# Side-chain changes in a minibinder against an oak pectinesterase inhibitor domain

The target is a pectinesterase inhibitor domain-containing protein from Quercus.

Target sequence: MAFKDYTSFSYVILATAVILFAGPAHARICDNAPNKLVCESVVNHRTDPRDGEVASMHKLVAETKTGKVVARKFDKSLGIVQCINEFNGAIEDAKNALKSLSNNDLSALKNFITAARHNFDICNKGFQGYNETNPITKTTKHLDDIASVGFYLADLIKL

Starting binder sequence: DLIEILLLILQAIRSAKRAEFYRALAARRNGGGGSSDSLFARYRAIDEDYERDMEALRRLVREAQ

The two are predicted to dock like this:
């Protein structure tokens, strides 16, 4: 009885401690994010918005490169050709966002993120404008969600 | 093939103008000052011109279909 009760009490203490350490830090940085699940995936337990911003822009570069691979799996079309070019532009914008952050230029950071989101919009408009079904709409939506988290995190950064 | 060539030309023009913008931004930062807001108006104008020209190309494609 006493031995079993002591063991169960220890599990409750350990479980409580895990919940307390994981919950508040994780919830605070992403509380007002436009997509909490994407934000939490990107920031990955980071508590400093600047570190989260760096992670978000690296994630945007990596996922946009993956988006190019995905786009190349479809038959070549004007929409696909245009989107690959727009993804190249978005990668450049995300890299320049990182440079801007390293220079403590938050205005430039936000402008480059906005530019990256514009490239994803131009990609989607390309399919619409060529009367093509957009085979990568889920890809551009996901990339835009990452960029929107990056924009949100930029407003949290204190210089 | 002509449409694809025109698409690539428009992308090349945009890329050249963006390269000029990146040089101007770097020069602003090395020169120690000034708001970059006016430079980003130029960057947005580059993309507005590109999008206008791309829409013209898309209309040409639709009319040919």
């Amino acid at each position: 009885m006493a031995f079993k009760d002591y063991t169960s009490f220890s599990y409750v203490i350990l479980a409580t401690a895990v919940i307390l350490f994981a919950g508040p830090a994780h919830a605070r940085i992403c509380d007002n994010a436009p997509n909490k699940l994407v934000c939490e995936s990107v920031v990955n337990h980071r508590t400093d918005p600047r570190d989260g911003e760096v992670a978000s822009m690296h994630k945007l570069v990596a996922e946009t490169k993956t988006g190019k691979v995905v786009a190349r799996k479809f038959d070549k079309s004007l929409g696909i050709v245009q989107c690959i070019n727009e993804f190249n532009g978005a990668i450049e914008d995300a890299k320049n966002a990182l440079k801007s952050l390293s220079n403590n230029d938050l205005s430039a950071l936000k402008n480059f993120i906005t530019a990256a989101r514009h490239n994803f919009d131009i990609c989607n408009k390309g399919f619409q404008g060529y009367n093509e079904t957009n085979p990568i709409t889920k890809t551009t939506k996901h990339l835009d969600d990452i960029a929107s988290v990056g924009f949100y995190l930029a407003d949290l950064i204190k210089l | 093939d002509l449409i694809e060539i025109l698409l690539l030309i428009l992308q090349a023009i945009r890329s050249a103008k963006r390269a000029e913008f990146y040089r101007a931004l770097a020069a602003r930062r090395n020169g120690g000052g000034g708001s970059s807001d006016s430079l980003f108006a130029r960057y947005r104008a580059i993309d507005e011109d590109y999008e206008r020209d791309m829409e013209a190309l898309r209309r040409l494609v639709r009319e040919a279909q």

All structures and binding outcomes described here are predictions, and none has been measured.

## The binder's C-terminal end and the polar middle

The first variant, R58Q, is expected to be a stronger binder than the starting design. Late in the binder's second helix, R58 rests against the target's G129 and Y130. Glutamine keeps this packing and adds a hydrogen bond to the target's Q82, so a shorter, neutral side chain may suit this uncharged spot better. The variant becomes the baseline, the design on which further mutations are made.

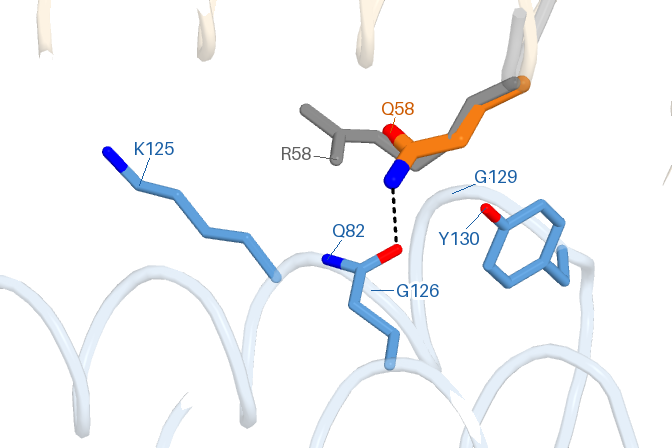
R58Q beside the target's Q82, G129 and Y130, with the old side chain in gray, the new one in orange and target residues in blue. The close-ups each come from a single predicted structure, whose polar contacts are dashed; the text goes by what most predictions agree on, which may be fewer bonds.

R14P/D47N is predicted to be very harmful. In the baseline, R14 on the first helix forms a salt bridge with the target's E86 and a hydrogen bond with N119, while D47 on the second helix packs against and hydrogen-bonds to the target's H118. The variant cannot be placed reliably on the target, so its contacts are unknown. Proline removes the positive charge and tends to disrupt helices, making it the likelier culprit, but D47N may contribute.

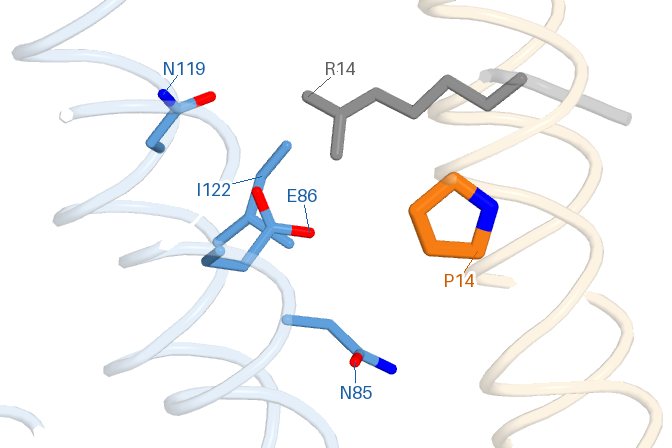
R14P with the target's N85, E86, N119 and I122.

Y43D/R62K leaves predicted binding about the same. The binder's Y43 hydrogen-bonds to the target's D93 and lies against A115, whereas aspartate finds no lasting partner. At binder position 62, lysine still touches the target's G129 but gives up arginine's hydrogen bond to that backbone and its packing with N131. These contacts appear dispensable, although a regained salt bridge between the binder's R18 and the target's D93 may compensate. The baseline is retained.

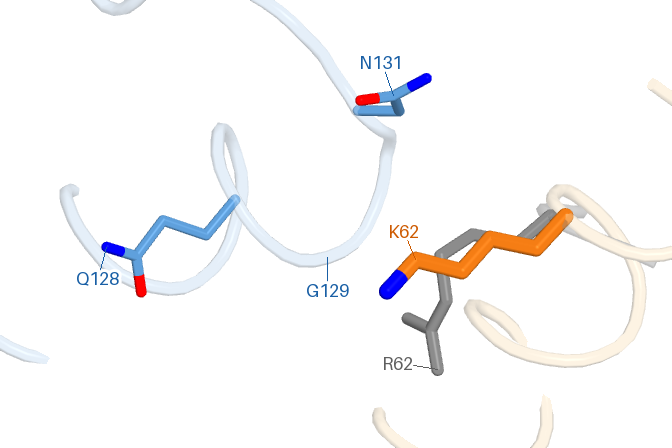
R62K near the target's Q128, G129 and N131.

L7A is predicted to be harmless but brings no gain, and is not kept. Early in the first helix, L7 packs against the target's V81. The much smaller alanine loses that contact and only grazes the target's Y130, which suggests that little depends on this piece of hydrophobic packing.

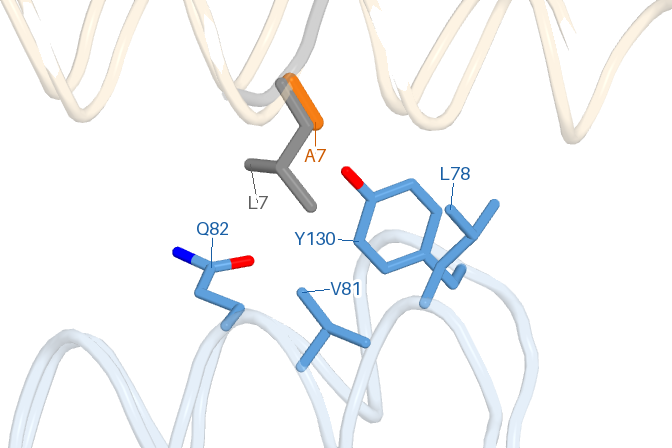
L7A among the target's L78, V81, Q82 and Y130.

## The target's F112 patch and G129 edge

R29Q/F40W is expected to bind about as well as the baseline, which stays in place. Late in the first helix, R29 hydrogen-bonds to the target's S100 and forms a salt bridge with D105, while glutamine keeps only a hydrogen bond to D105. Early in the second helix, tryptophan covers the same target patch as F40, made of A108, N111 and F112. The patch evidently has room for a larger ring.

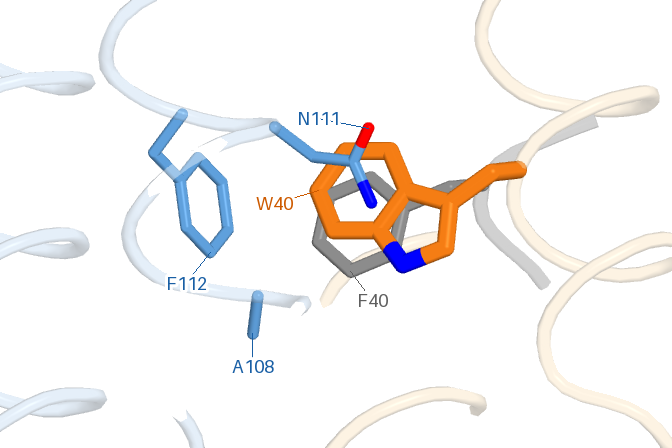
F40W against the target's A108, N111 and F112.

F40M on its own is also predicted to be harmless, and is set aside. Methionine reaches the same target residues as phenylalanine, so a long, flexible hydrophobic chain seems able to stand in for the ring. Elsewhere, the binder's R18 pairs with the target's E92 and D93 and the binder's D47 loses its hydrogen bond to H118, with no net effect.

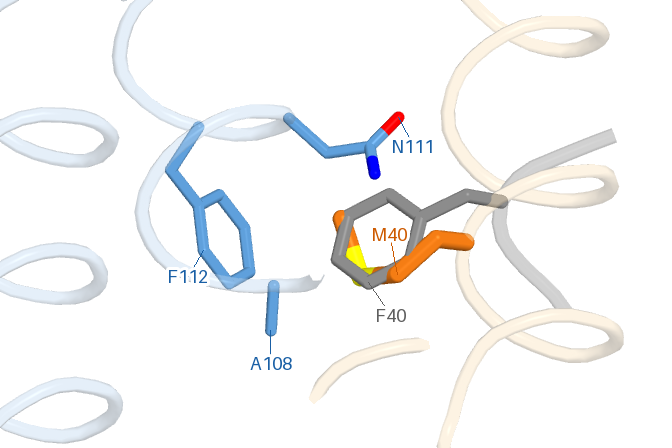
F40M beside the target's A108, N111 and F112.

With R62A, predicted binding again hardly moves, and the baseline stands. Alanine abandons the arginine's contacts with the target's G129 and N131, supporting the view that this end of the second helix contributes little. The bond between the binder's Q58 and the target's Q82 also disappears at no evident cost, so it may not be what made R58Q helpful.

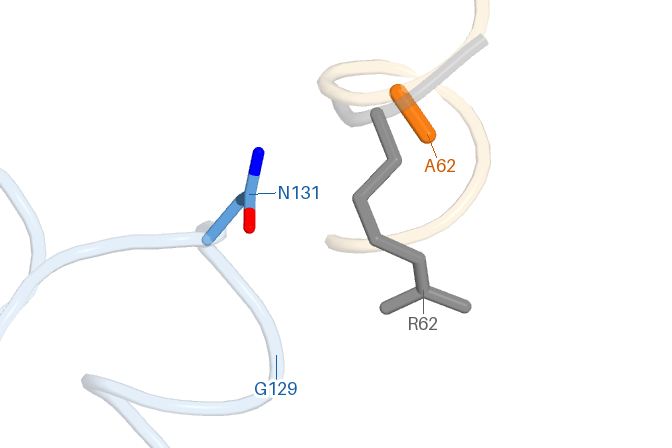
R62A opposite the target's G129 and N131.

F40G/Y50W is expected to be a much weaker binder and is rejected. Glycine leaves the target's A108, N111 and F112 without their partner at position 40, and the binder's R29 loses its salt bridge to the nearby D105. Midway along the second helix, tryptophan preserves Y50's hydrogen bond to the target's E86 and its packing on I122, and also reaches Q82. The contacts point toward glycine, which both uncovers the patch and favors helices poorly, but the mutations are not separated.

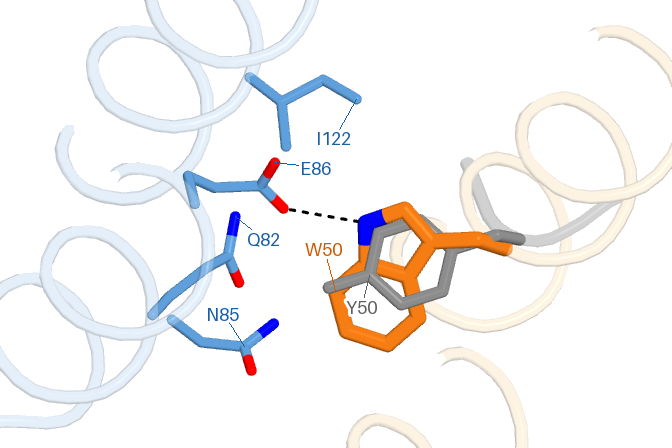
Y50W with the target's Q82, N85, E86 and I122.

For F40I/R44S the prediction is likewise very harmful, and the baseline is unchanged. Isoleucine merely brushes the target's N111, and serine loses the hydrogen bond that R44, one helical turn away, makes to the same residue. Isoleucine is hydrophobic but short and branched near the backbone, so it may lack the reach of phenylalanine, tryptophan or methionine. Either mutation, or both, could account for the loss.

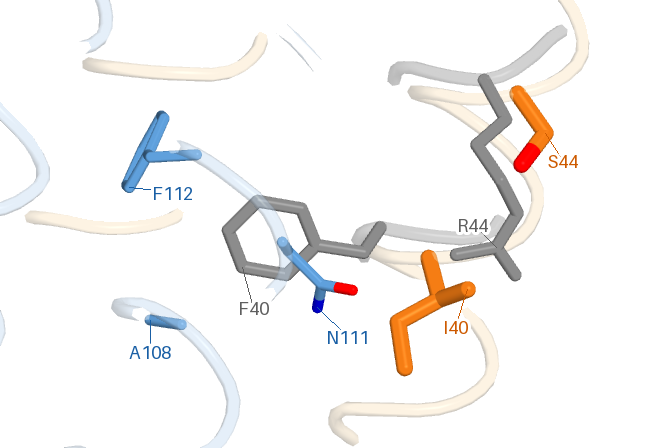
F40I/R44S facing the target's A108, N111 and F112.

R62N is predicted to be neutral and is not adopted. Like arginine, asparagine hydrogen-bonds to the backbone of the target's G129, and it adds a bond to N131. Since alanine does about as well with neither, polar contacts at this edge probably offer little over contact with water.

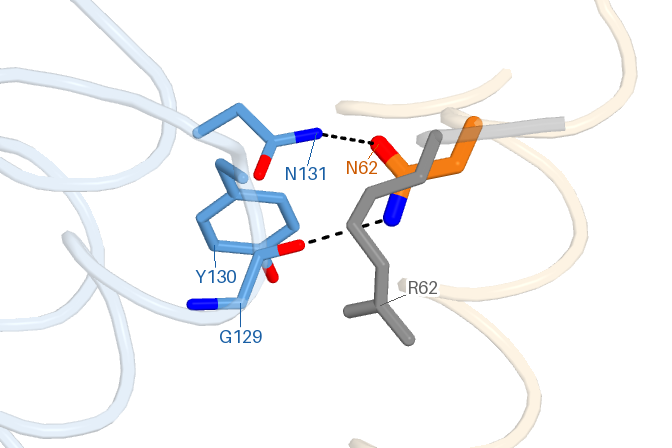
R62N alongside the target's G129, Y130 and N131.

## Along the binder's first helix

E4L/R29Q is expected to be neither a stronger nor a weaker binder, so the baseline remains. Near the binder's N-terminus, E4 forms a salt bridge with the target's K76, and leucine exchanges this for packing against L78 and V81. Q29 again keeps just a hydrogen bond to the target's D105. The charge pairs at both ends of this helix thus appear replaceable, at least when other contacts take their place.

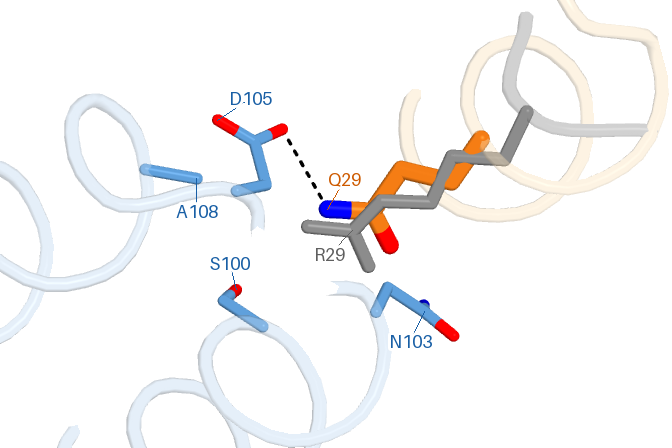
R29Q near the target's S100, N103, D105 and A108.

I3F/Y22F is predicted to be helpful and becomes the new baseline. At binder position 3, phenylalanine packs against the target's L78, as isoleucine does. At position 22, removing the hydroxyl ends a hydrogen bond to the target's E92, while the ring stays against E92 and F112 and also meets N96. The binder's R18 gives up its bond to the target's N119, gaining a salt bridge with E92 and a hydrogen bond to the G89 backbone. Freeing E92 for arginine may help, as may a larger surface against L78, but neither mutation is tested alone.

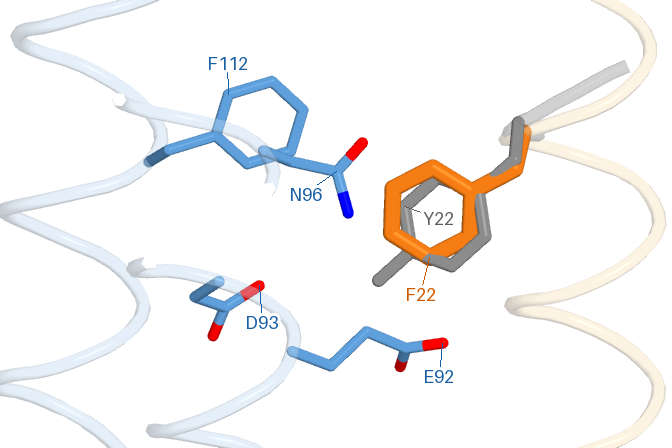
Y22F among the target's E92, D93, N96 and F112.

Q11H/F40M is expected to bind much like this new baseline and is not carried forward. The binder's Q11 lies against the target's N85, and histidine extends that contact to V81. Methionine once more covers the target's A108, N111 and F112. The binder's D47 loses contact with the target's H118 while E51 gains a salt bridge to K125, suggesting some latitude in that part of the second helix.

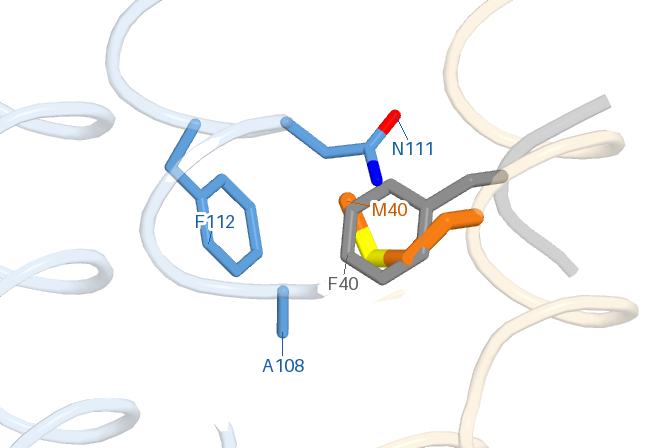
F40M at the target patch of A108, N111 and F112.

Q11H/S15N is predicted to be harmless, with no advantage that would displace the baseline. Histidine again lies against the target's V81 and N85. A turn further along the binder, S15 has no persistent partner, whereas asparagine hydrogen-bonds to the target's N85. The cost of stripping water from both amides may offset the new bond.

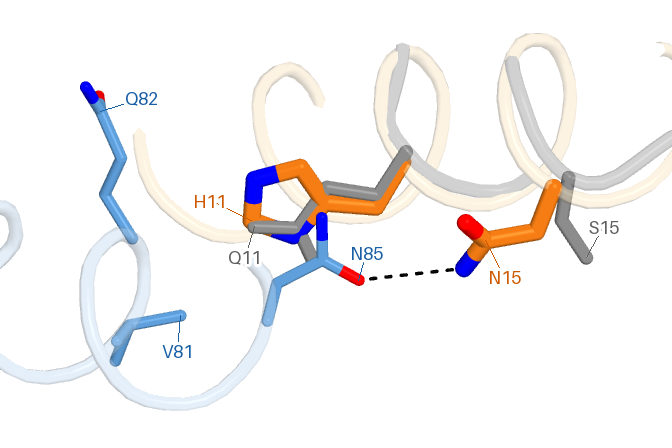
Q11H/S15N next to the target's V81, Q82 and N85.

Q11L also makes no appreciable difference to predicted binding and is dropped. Leucine packs against the target's N85 just as glutamine does, so the position seems indifferent to polarity among side chains of about this size.

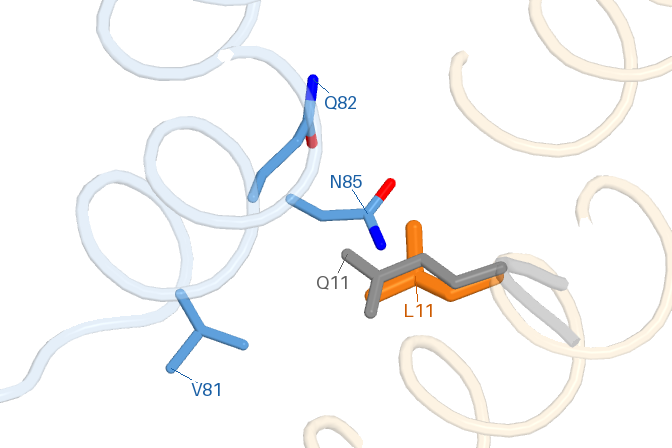
Q11L with the target's V81, Q82 and N85.

Q11H/L57F is expected to match the baseline, which is kept. Histidine repeats its contacts with the target's V81 and N85. On the second helix, L57 makes only glancing contact with the target's Y130, and phenylalanine packs against it more fully. The contacts do not explain why this added packing brings no benefit.

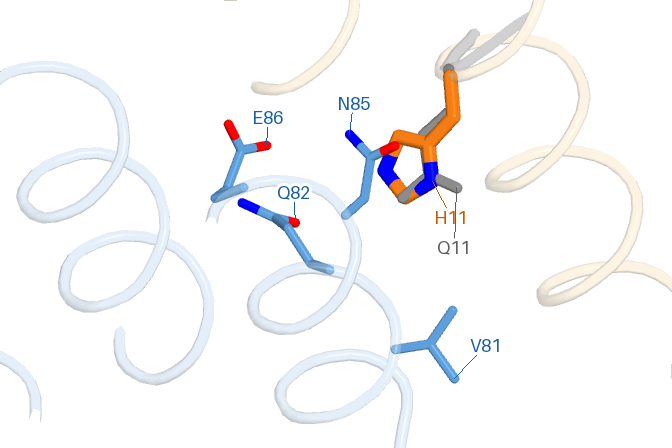
Q11H near the target's V81, Q82, N85 and E86.

R14L is expected to be a much weaker binder and is rejected. Leucine cannot replace arginine's salt bridge to the target's E86 or its hydrogen bond to N119, and makes no stable contact. The binder's R18 also loses its links to the target's G89 and E92. Leucine is well suited to helices, so the loss most plausibly reflects the missing charge and hydrogen bonding. This would also fit the outcome of R14P/D47N.

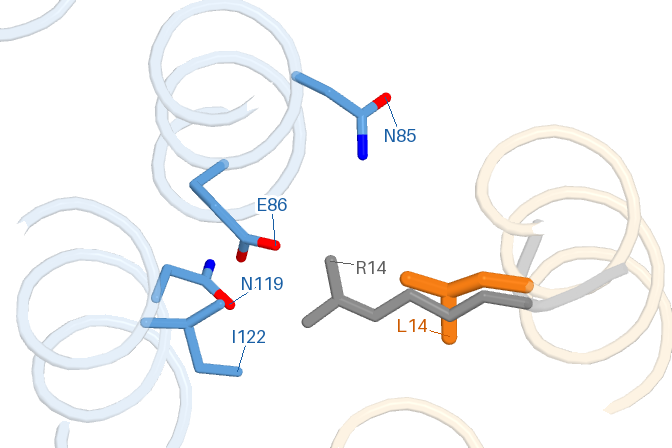
R14L facing the target's N85, E86, N119 and I122.

## The interface as a whole

The best design carries I3F/Y22F/R58Q. It is expected to be a much stronger binder than the starting design, and its interface is modelled with confidence.

Final binder sequence: DLFEILLLILQAIRSAKRAEFFRALAARRNGGGGSSDSLFARYRAIDEDYERDMEALQRLVREAQ

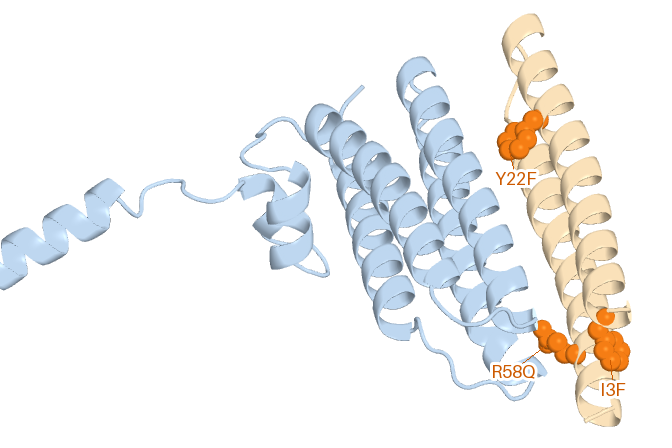
The final complex, with the target in pale blue, the binder in pale orange and the side chains that differ from the start as orange spheres.

The predictions favor, above all, arginine at binder position 14, reaching the target's E86 and N119. Beside it, the binder's R18 pairs with the target's acidic E92 and D93, although R18 itself is never mutated. They also favor a large, far-reaching hydrophobic side chain at binder position 40, over the target's A108, N111 and F112. Phenylalanine, methionine and tryptophan all serve, and the binder's F21, F22 and L25 also pack against F112. Glutamine is preferred to arginine at binder position 58, against the target's G129 and Y130, and phenylalanines at positions 3 and 22 are favored as a pair.

Binder positions 4, 7, 11, 15, 29, 43, 57 and 62 accept the substitutions tried with little predicted change, whether contacts are added or removed. The changes to avoid are leucine or proline in place of R14 and, on the evidence of paired mutations only, glycine or isoleucine at position 40. Their companions D47N, Y50W and R44S remain suspect as well, so the cautious choice keeps the binder's D47 against the target's H118, Y50 against E86 and I122, and R44 against N111.